# Nanobody variants against the T3SS negative regulator GrlR

The target is the T3SS negative regulator GrlR from Rhodopseudomonas.

Target sequence: MTNCLRGFYTAEFETARKKAHGVVMLQDGQIRGGDSSFAYVGSYTQDGARVFGNLRGTRHANADHPDHYSVFGIDPVDVDFDGVASDGYVSIEGSARETPSLSMRALLKRIGD

Starting nanobody (VHH), numbered sequentially: EVQLLESGGGEVQPGGSLRLSCAASGFLFFDYTMSWYRQAPGKQREWVSYIKMSGKTGYAESVKGRFTISRDNAKNTLYLQMSSLRAEDTAVYYCAKIKWFPKDLKSVDAVDVWGQGTLVTVKP

Predicted starting complex, target first:
Amino acid sequence: MTNCLRGFYTAEFETARKKAHGVVMLQDGQIRGGDSSFAYVGSYTQDGARVFGNLRGTRHANADHPDHYSVFGIDPVDVDFDGVASDGYVSIEGSARETPSLSMRALLKRIGD
Amino acid sequence: EVQLLESGGGEVQPGGSLRLSCAASGFLFFDYTMSWYRQAPGKQREWVSYIKMSGKTGYAESVKGRFTISRDNAKNTLYLQMSSLRAEDTAVYYCAKIKWFPKDLKSVDAVDVWGQGTLVTVKP
Repeated sequence: MTNCLRGFYTAEFETARKKAHGVVMLQDGQIRGGDSSFAYVGSYTQDGARVFGNLRGTRHANADHPDHYSVFGIDPVDVDFDGVASDGYVSIEGSARETPSLSMRALLKRIGD
Repeated sequence: EVQLLESGGGEVQPGGSLRLSCAASGFLFFDYTMSWYRQAPGKQREWVSYIKMSGKTGYAESVKGRFTISRDNAKNTLYLQMSSLRAEDTAVYYCAKIKWFPKDLKSVDAVDVWGQGTLVTVKP
């Protein structure tokens, strides 16, 4: 149950600035994904139900467009995260590495392999 | 509907122990910080302890070393083990579901849903 995080997930995140929605693939300790504005590249380690790692968000959309704001207010951003996996969900806390007061919550929901 | 049902309150002698439980339903329990608050007669409700979904805990200074918060995500249940109880611990104790992304974990404004409370009375 908690041993296999491999899969395709929807992701819902929130910071003090705004909410965002994206998708991520988790595979072999690697994270790949994105939303309408940002690409996500990172890595995770699983220890039982605990999941932790780092994710770098890099803009792939026009920065001048008002609909493409960063949920952190900075880009690129490195996010250190720690979370718990349960029953097809991963519940995550994180913060921006360069500005740790910028915190984040995320919920991943498995939707496929 | 979110429900939080506390139990385990009662009367106890000074120095005694009690274990409070809070049965939770209607939400993804493991995905939320859970907390205990208390309200003594004539006083404002105050934060006692929280436990994050990571298992990380925090305690008010007045209870540190005497109270232990824990959670069982498989049973959707929050616990507060209270020991070395004192008269000043007499209060109604409330289980609280914290907002998914709170601004201040210790503030009453962080609370999304309150339980009905369970009375703890420490006899003089």

All structures and binding effects here are model predictions, so experiments could show something different.

## 1. S54A

S54A, in the binder's CDR2, is computed to be favorable. Serine only grazes target V84, whereas alanine rests against target G83. Glycine leaves the backbone of that strand accessible, and a nonpolar group may sit there more comfortably than a hydroxyl. The mutation is carried forward.

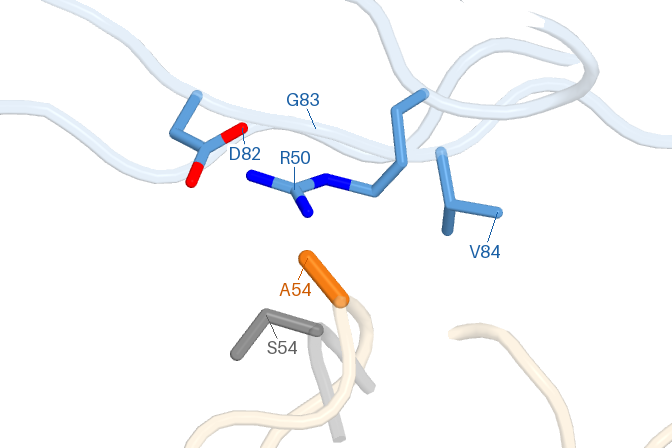
S54A beside target R50, D82, G83 and V84, with the old side chain gray, the new one orange and target residues blue. Only one of the repeated predictions is pictured each time, with dashes for its possible hydrogen bonds; the text follows the consensus of the predictions, so the two can differ.

## 2. W100Q

W100Q, in CDR3, gives a large predicted loss against the best design so far. Tryptophan lies against target E14, R105 and A106 and has a backbone hydrogen bond to R105. With glutamine, the nanobody cannot be placed reliably. A smaller, neutral side chain may offer too little to replace the ring's packing.

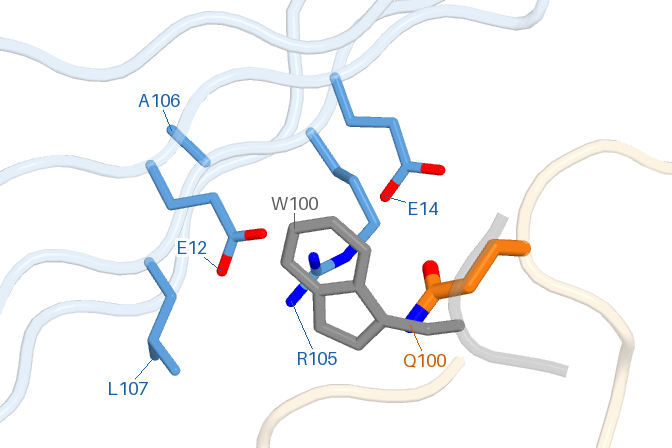
W100Q near target E14, R105 and A106.

## 3. F30Y

The candidate with F30Y, in CDR1, is a much poorer predicted binder. Phenylalanine covers target V84, S86, Y89 and S91, while the variant has no dependable binding geometry. Tyrosine adds only a hydroxyl, which suggests that this patch has little room for it or no suitable hydrogen-bond partner.

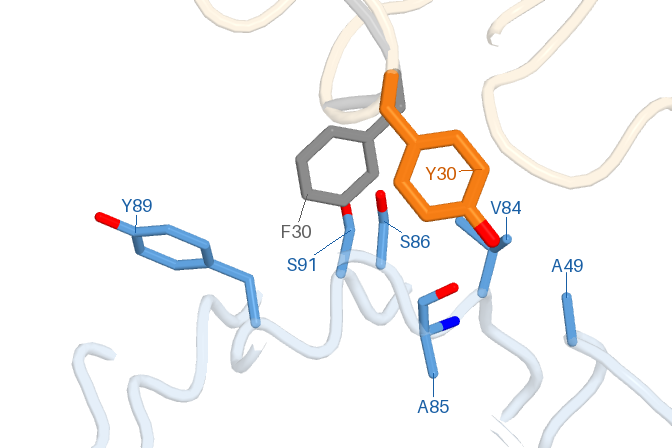
F30Y overlaid on the earlier pose, with target V84, S86, Y89 and S91.

## 4. D31Y

D31Y, in CDR1, is computed to be strongly unfavorable. Aspartate hydrogen-bonds to target S91 and holds target R105 through both a salt bridge and a backbone hydrogen bond. No convincing complex emerges with tyrosine, plausibly because it removes the charge and crowds a compact polar site.

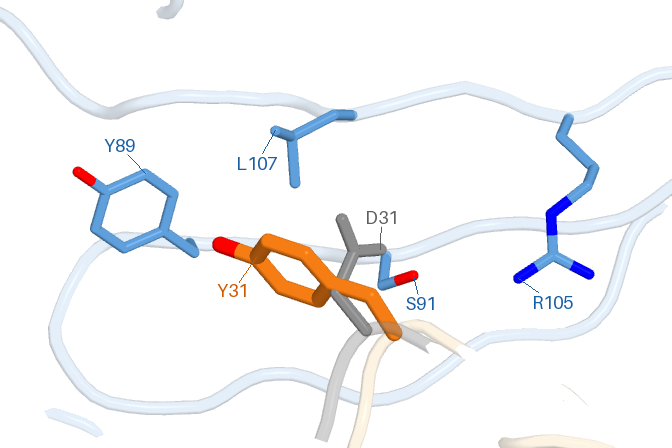
D31Y among target Y89, S91, R105 and L107.

## 5. F30M

A large predicted loss follows from F30M. The phenylalanine ring over target V84, S86, Y89 and S91 is gone, and the nanobody's position becomes uncertain. Methionine is nonpolar but flexible, so hydrophobicity alone seems insufficient here.

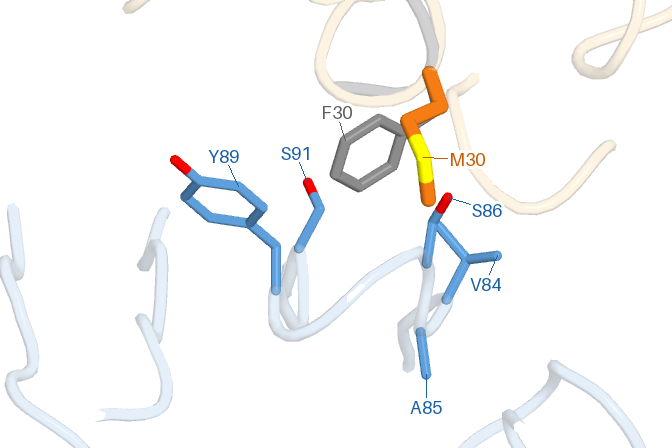
F30M superimposed on the earlier pose, near target V84, S86, Y89 and S91.

## 6. W100L

W100L makes a far poorer predicted binder. There is no reliable arrangement to compare with tryptophan's contacts on target E14, R105 and A106. Short, branched leucine may neither span this largely charged surface nor offer it a polar partner.

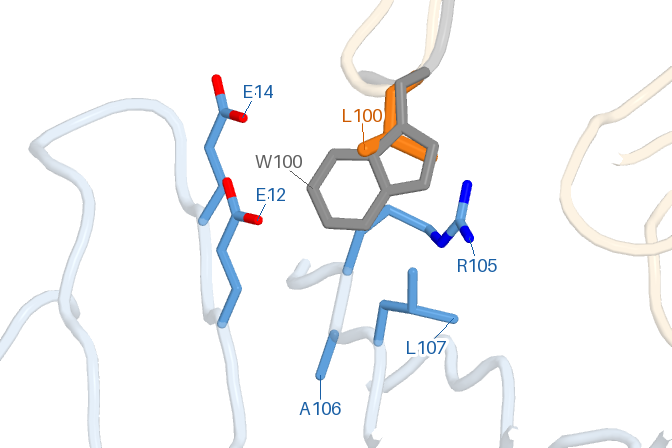
W100L laid onto the earlier pose, beside target E14, R105 and A106.

## 7. M53Y

M53Y, in CDR2, is computed to be highly unfavorable. Methionine leans on target R105 in the best design so far, but the tyrosine variant settles into no clear binding mode. A rigid ring may be too bulky for a space that a flexible chain can fit.

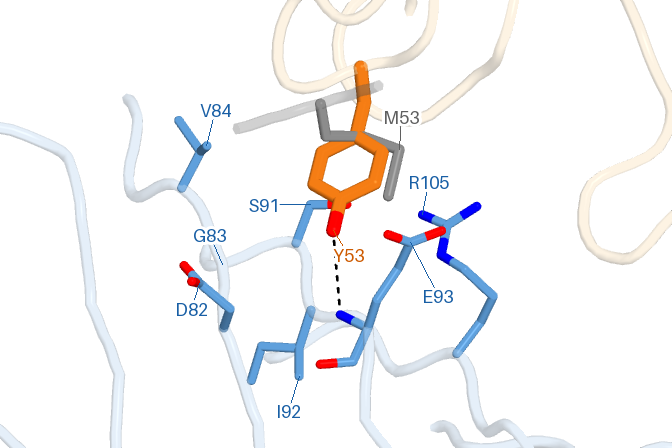
M53Y with target S91, I92, E93 and R105.

## 8. K52H

For K52H, in CDR2, the predicted loss is large. Lysine forms a salt bridge with target E93 and packs against it, and with histidine the complex is poorly defined. Being shorter and mostly neutral, histidine probably cannot sustain that charge pair.

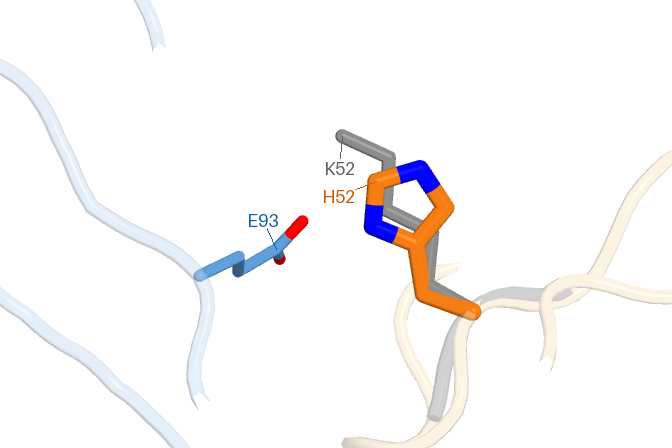
K52H overlaid on the earlier pose, next to target E93.

## 9. F30A+M53Y

The F30A+M53Y candidate is a much poorer predicted binder. It replaces both the ring on target V84, S86, Y89 and S91 and the methionine on target R105, leaving no trustworthy placement. M53Y alone already gives a large predicted loss, so the effect of F30A cannot be read from this pair.

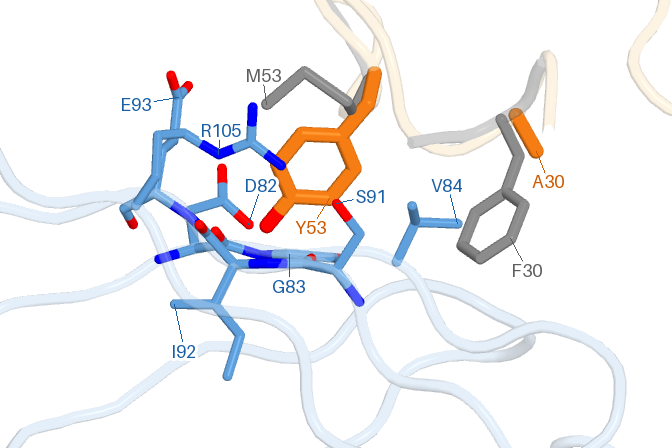
F30A+M53Y laid onto the earlier pose, with target V84, S91, E93 and R105.

## 10. W100K

W100K brings a predicted gain. Lysine keeps the packing and backbone hydrogen bond with target R105 and forms a salt bridge with target E14. The contact with target A106 goes, as does that between binder F30 and target V84. A long chain with a positive tip may compensate for the missing ring in a way that glutamine and leucine cannot. The best design so far becomes S54A+W100K.

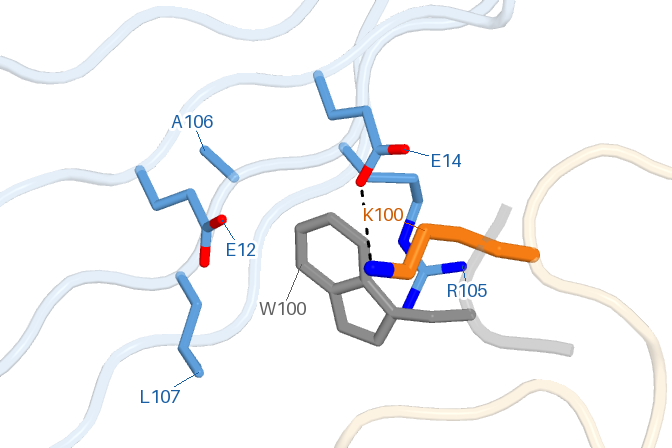
W100K beside target E14, R105 and A106.

## 11. K56H+K100E

Together, K56H+K100E are computed to be strongly unfavorable. Binder K56, in CDR2, has no stable target contact, while K100 pairs with target E14. The variant cannot be docked with confidence. Repulsion between the new glutamate and target E14 is a reasonable explanation, although neither mutation is tested alone.

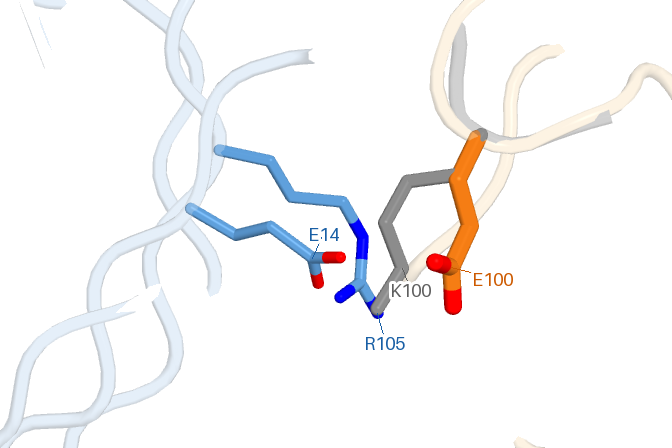
K100E near target E14 and R105.

## 12. D31S

D31S yields a poorer predicted binder. Serine retains the backbone hydrogen bond to target R105 but loses the salt bridge to it and the contacts with target S91. Elsewhere, binder K52, M53 and A54 let go of target E93, R105 and G83, respectively. New packing of binder F30 and M53 on target V84, and of M53 on target S91, apparently does not make up for this.

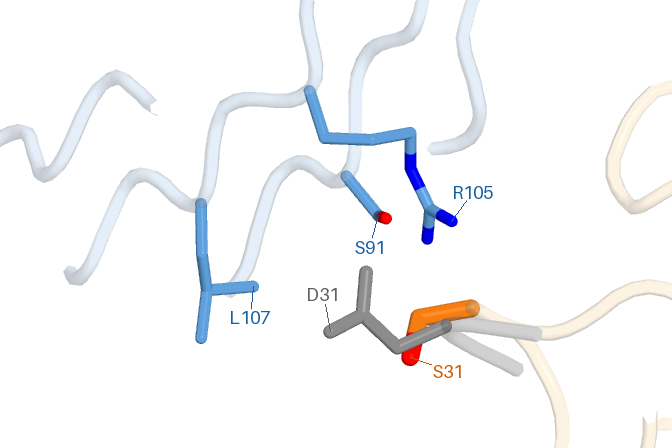
D31S with target S91, R105 and L107.

## 13. K56R+K100H

K56R+K100H results in a predicted loss. Arginine gives the previously unengaged position 56 a salt bridge with target D82. Histidine packs against and hydrogen-bonds to target R105 but lacks the bridge to target E14, and binder K52 now touches target E93 without a salt bridge. The lost charge pairs may outweigh the new one, but the effects of the mutations cannot be separated.

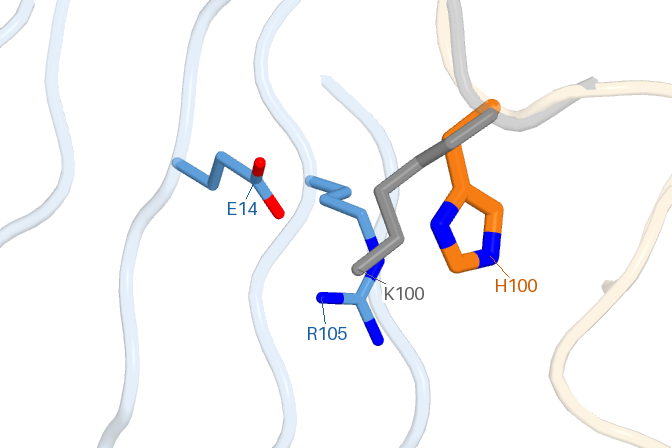
K100H beside target E14 and R105.

## 14. M53I+A54W

The candidate carrying M53I+A54W is a better predicted binder. Position 53 moves from target E93 and R105 to S91 and I92. Tryptophan keeps alanine's contacts with target D82 and G83 and extends to target R50. A compact branched residue beside a broad ring may cover these strands more fully, though neither can be credited alone. Both are carried forward with K100.

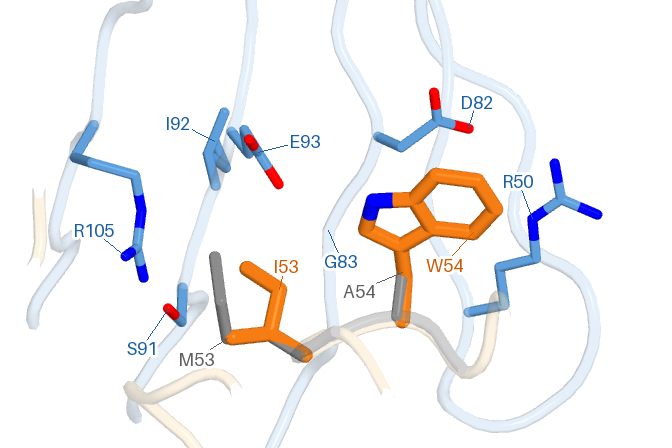
M53I+A54W among target R50, D82, G83, S91 and I92.

## 15. I53Y

I53Y produces a large predicted loss. Isoleucine sits against target S91 and I92, whereas tyrosine leaves the nanobody's orientation unresolved. The same result in place of either methionine or isoleucine supports the idea that this site lacks room for the ring.

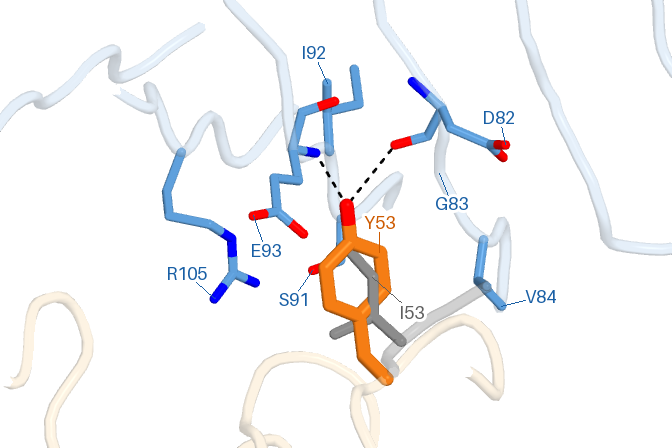
I53Y near target V84, S91, I92 and E93.

## 16. Y32D+F101W

Y32D+F101W is computed to be very unfavorable. Position 32, in CDR1, has no lasting target contact before or after. In CDR3, tryptophan keeps phenylalanine's contacts with target E14, T15, S103, M104 and R105 and adds target A16. The contacts do not explain the result, and either mutation could be responsible.

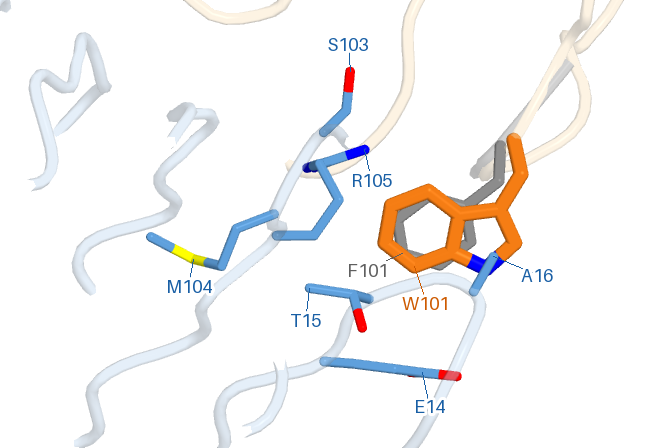
F101W with target E14, T15, A16, S103, M104 and R105.

## 17. F30V

With F30V, the nanobody is a far poorer predicted binder. Valine touches target V84 and S86 but gives up the ring's contacts with target Y89 and S91. Binder L28 comes to rest on target Y89 and L107, seemingly a weak substitute for phenylalanine's reach.

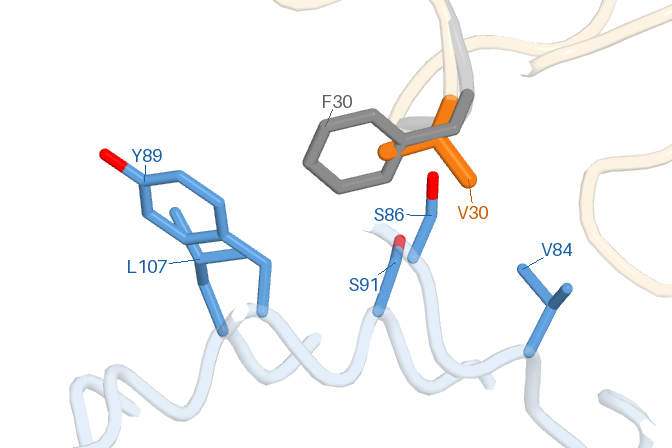
F30V beside target V84, S86, Y89 and S91.

## 18. F30L

F30L gives a predicted loss. Leucine keeps target Y89 and S91 but not S86. Binder L28 again meets target Y89 and L107, while binder W54 loses target R50. Retaining Y89 and S91 may be why leucine costs less than valine, yet it does not appear to match the flat ring.

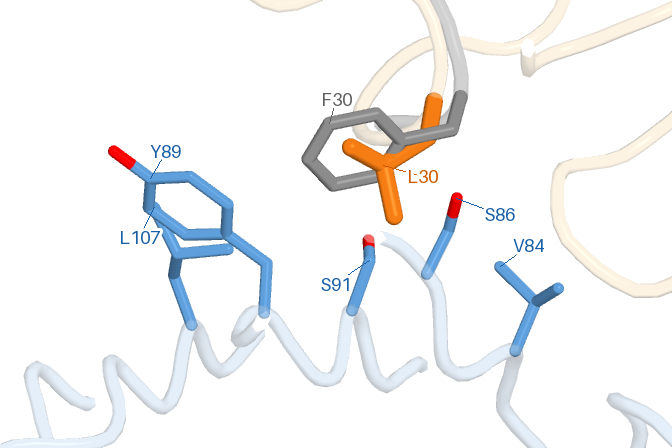
F30L near target S86, Y89, S91 and L107.

## 19. W54R

W54R is computed to be strongly unfavorable. Arginine forms salt bridges with target D82 and E93 but loses the packing on target R50 and G83. Binder K52 loses its own bridge to E93, binder I53 shifts from target I92 to E93, and binder L28 picks up target Y89. Arginine may compete with K52 for its partner while leaving the strand surface uncovered.

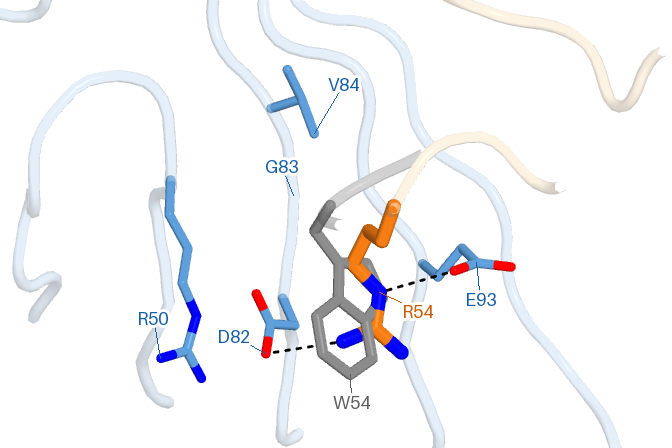
W54R among target R50, D82, G83 and E93.

## The final design and what GrlR wants from a binder

The best design overall is candidate 14, which differs from the start by M53I+S54W+W100K. It is a far better predicted binder than the starting nanobody, and its interface is modelled with moderate confidence.

Final sequence: EVQLLESGGGEVQPGGSLRLSCAASGFLFFDYTMSWYRQAPGKQREWVSYIKIWGKTGYAESVKGRFTISRDNAKNTLYLQMSSLRAEDTAVYYCAKIKKFPKDLKSVDAVDVWGQGTLVTVKP

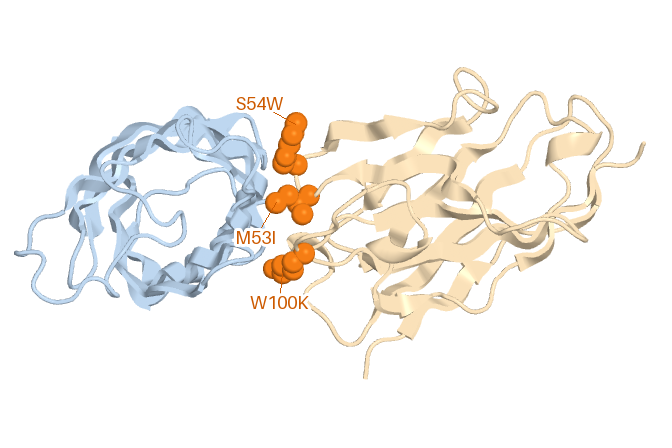
The whole final complex, with the target pale blue, the binder pale orange and side chains that differ from the start as orange spheres.

The site consists mostly of target strands, and all three CDRs contribute. In CDR1, the predictions favor phenylalanine at 30, lying across target S86, Y89 and S91, and aspartate at 31, linking target S91 and R105. In CDR2, they favor lysine at 52 for target E93, an aliphatic residue at 53 and nonpolar packing at 54 over target G83, with I53 and W54 the best pairing tried.

In CDR3, F101 covers target E14, T15 and S103 to R105, and lysine is preferred at 100. K100 pairs with target E14 when introduced, but in the final model it lacks that bridge and packs close to the like-charged target R105, so the reason for this preference is uncertain.

The predictions argue against replacing binder F30, D31 or K52 with the residues tried, and against tyrosine at 53, arginine at 54, and glutamine or leucine at 100. E100, H100 and W101 are disfavored only as parts of double mutations. An added salt bridge brings no predicted gain in the candidates that lose an existing one along the way.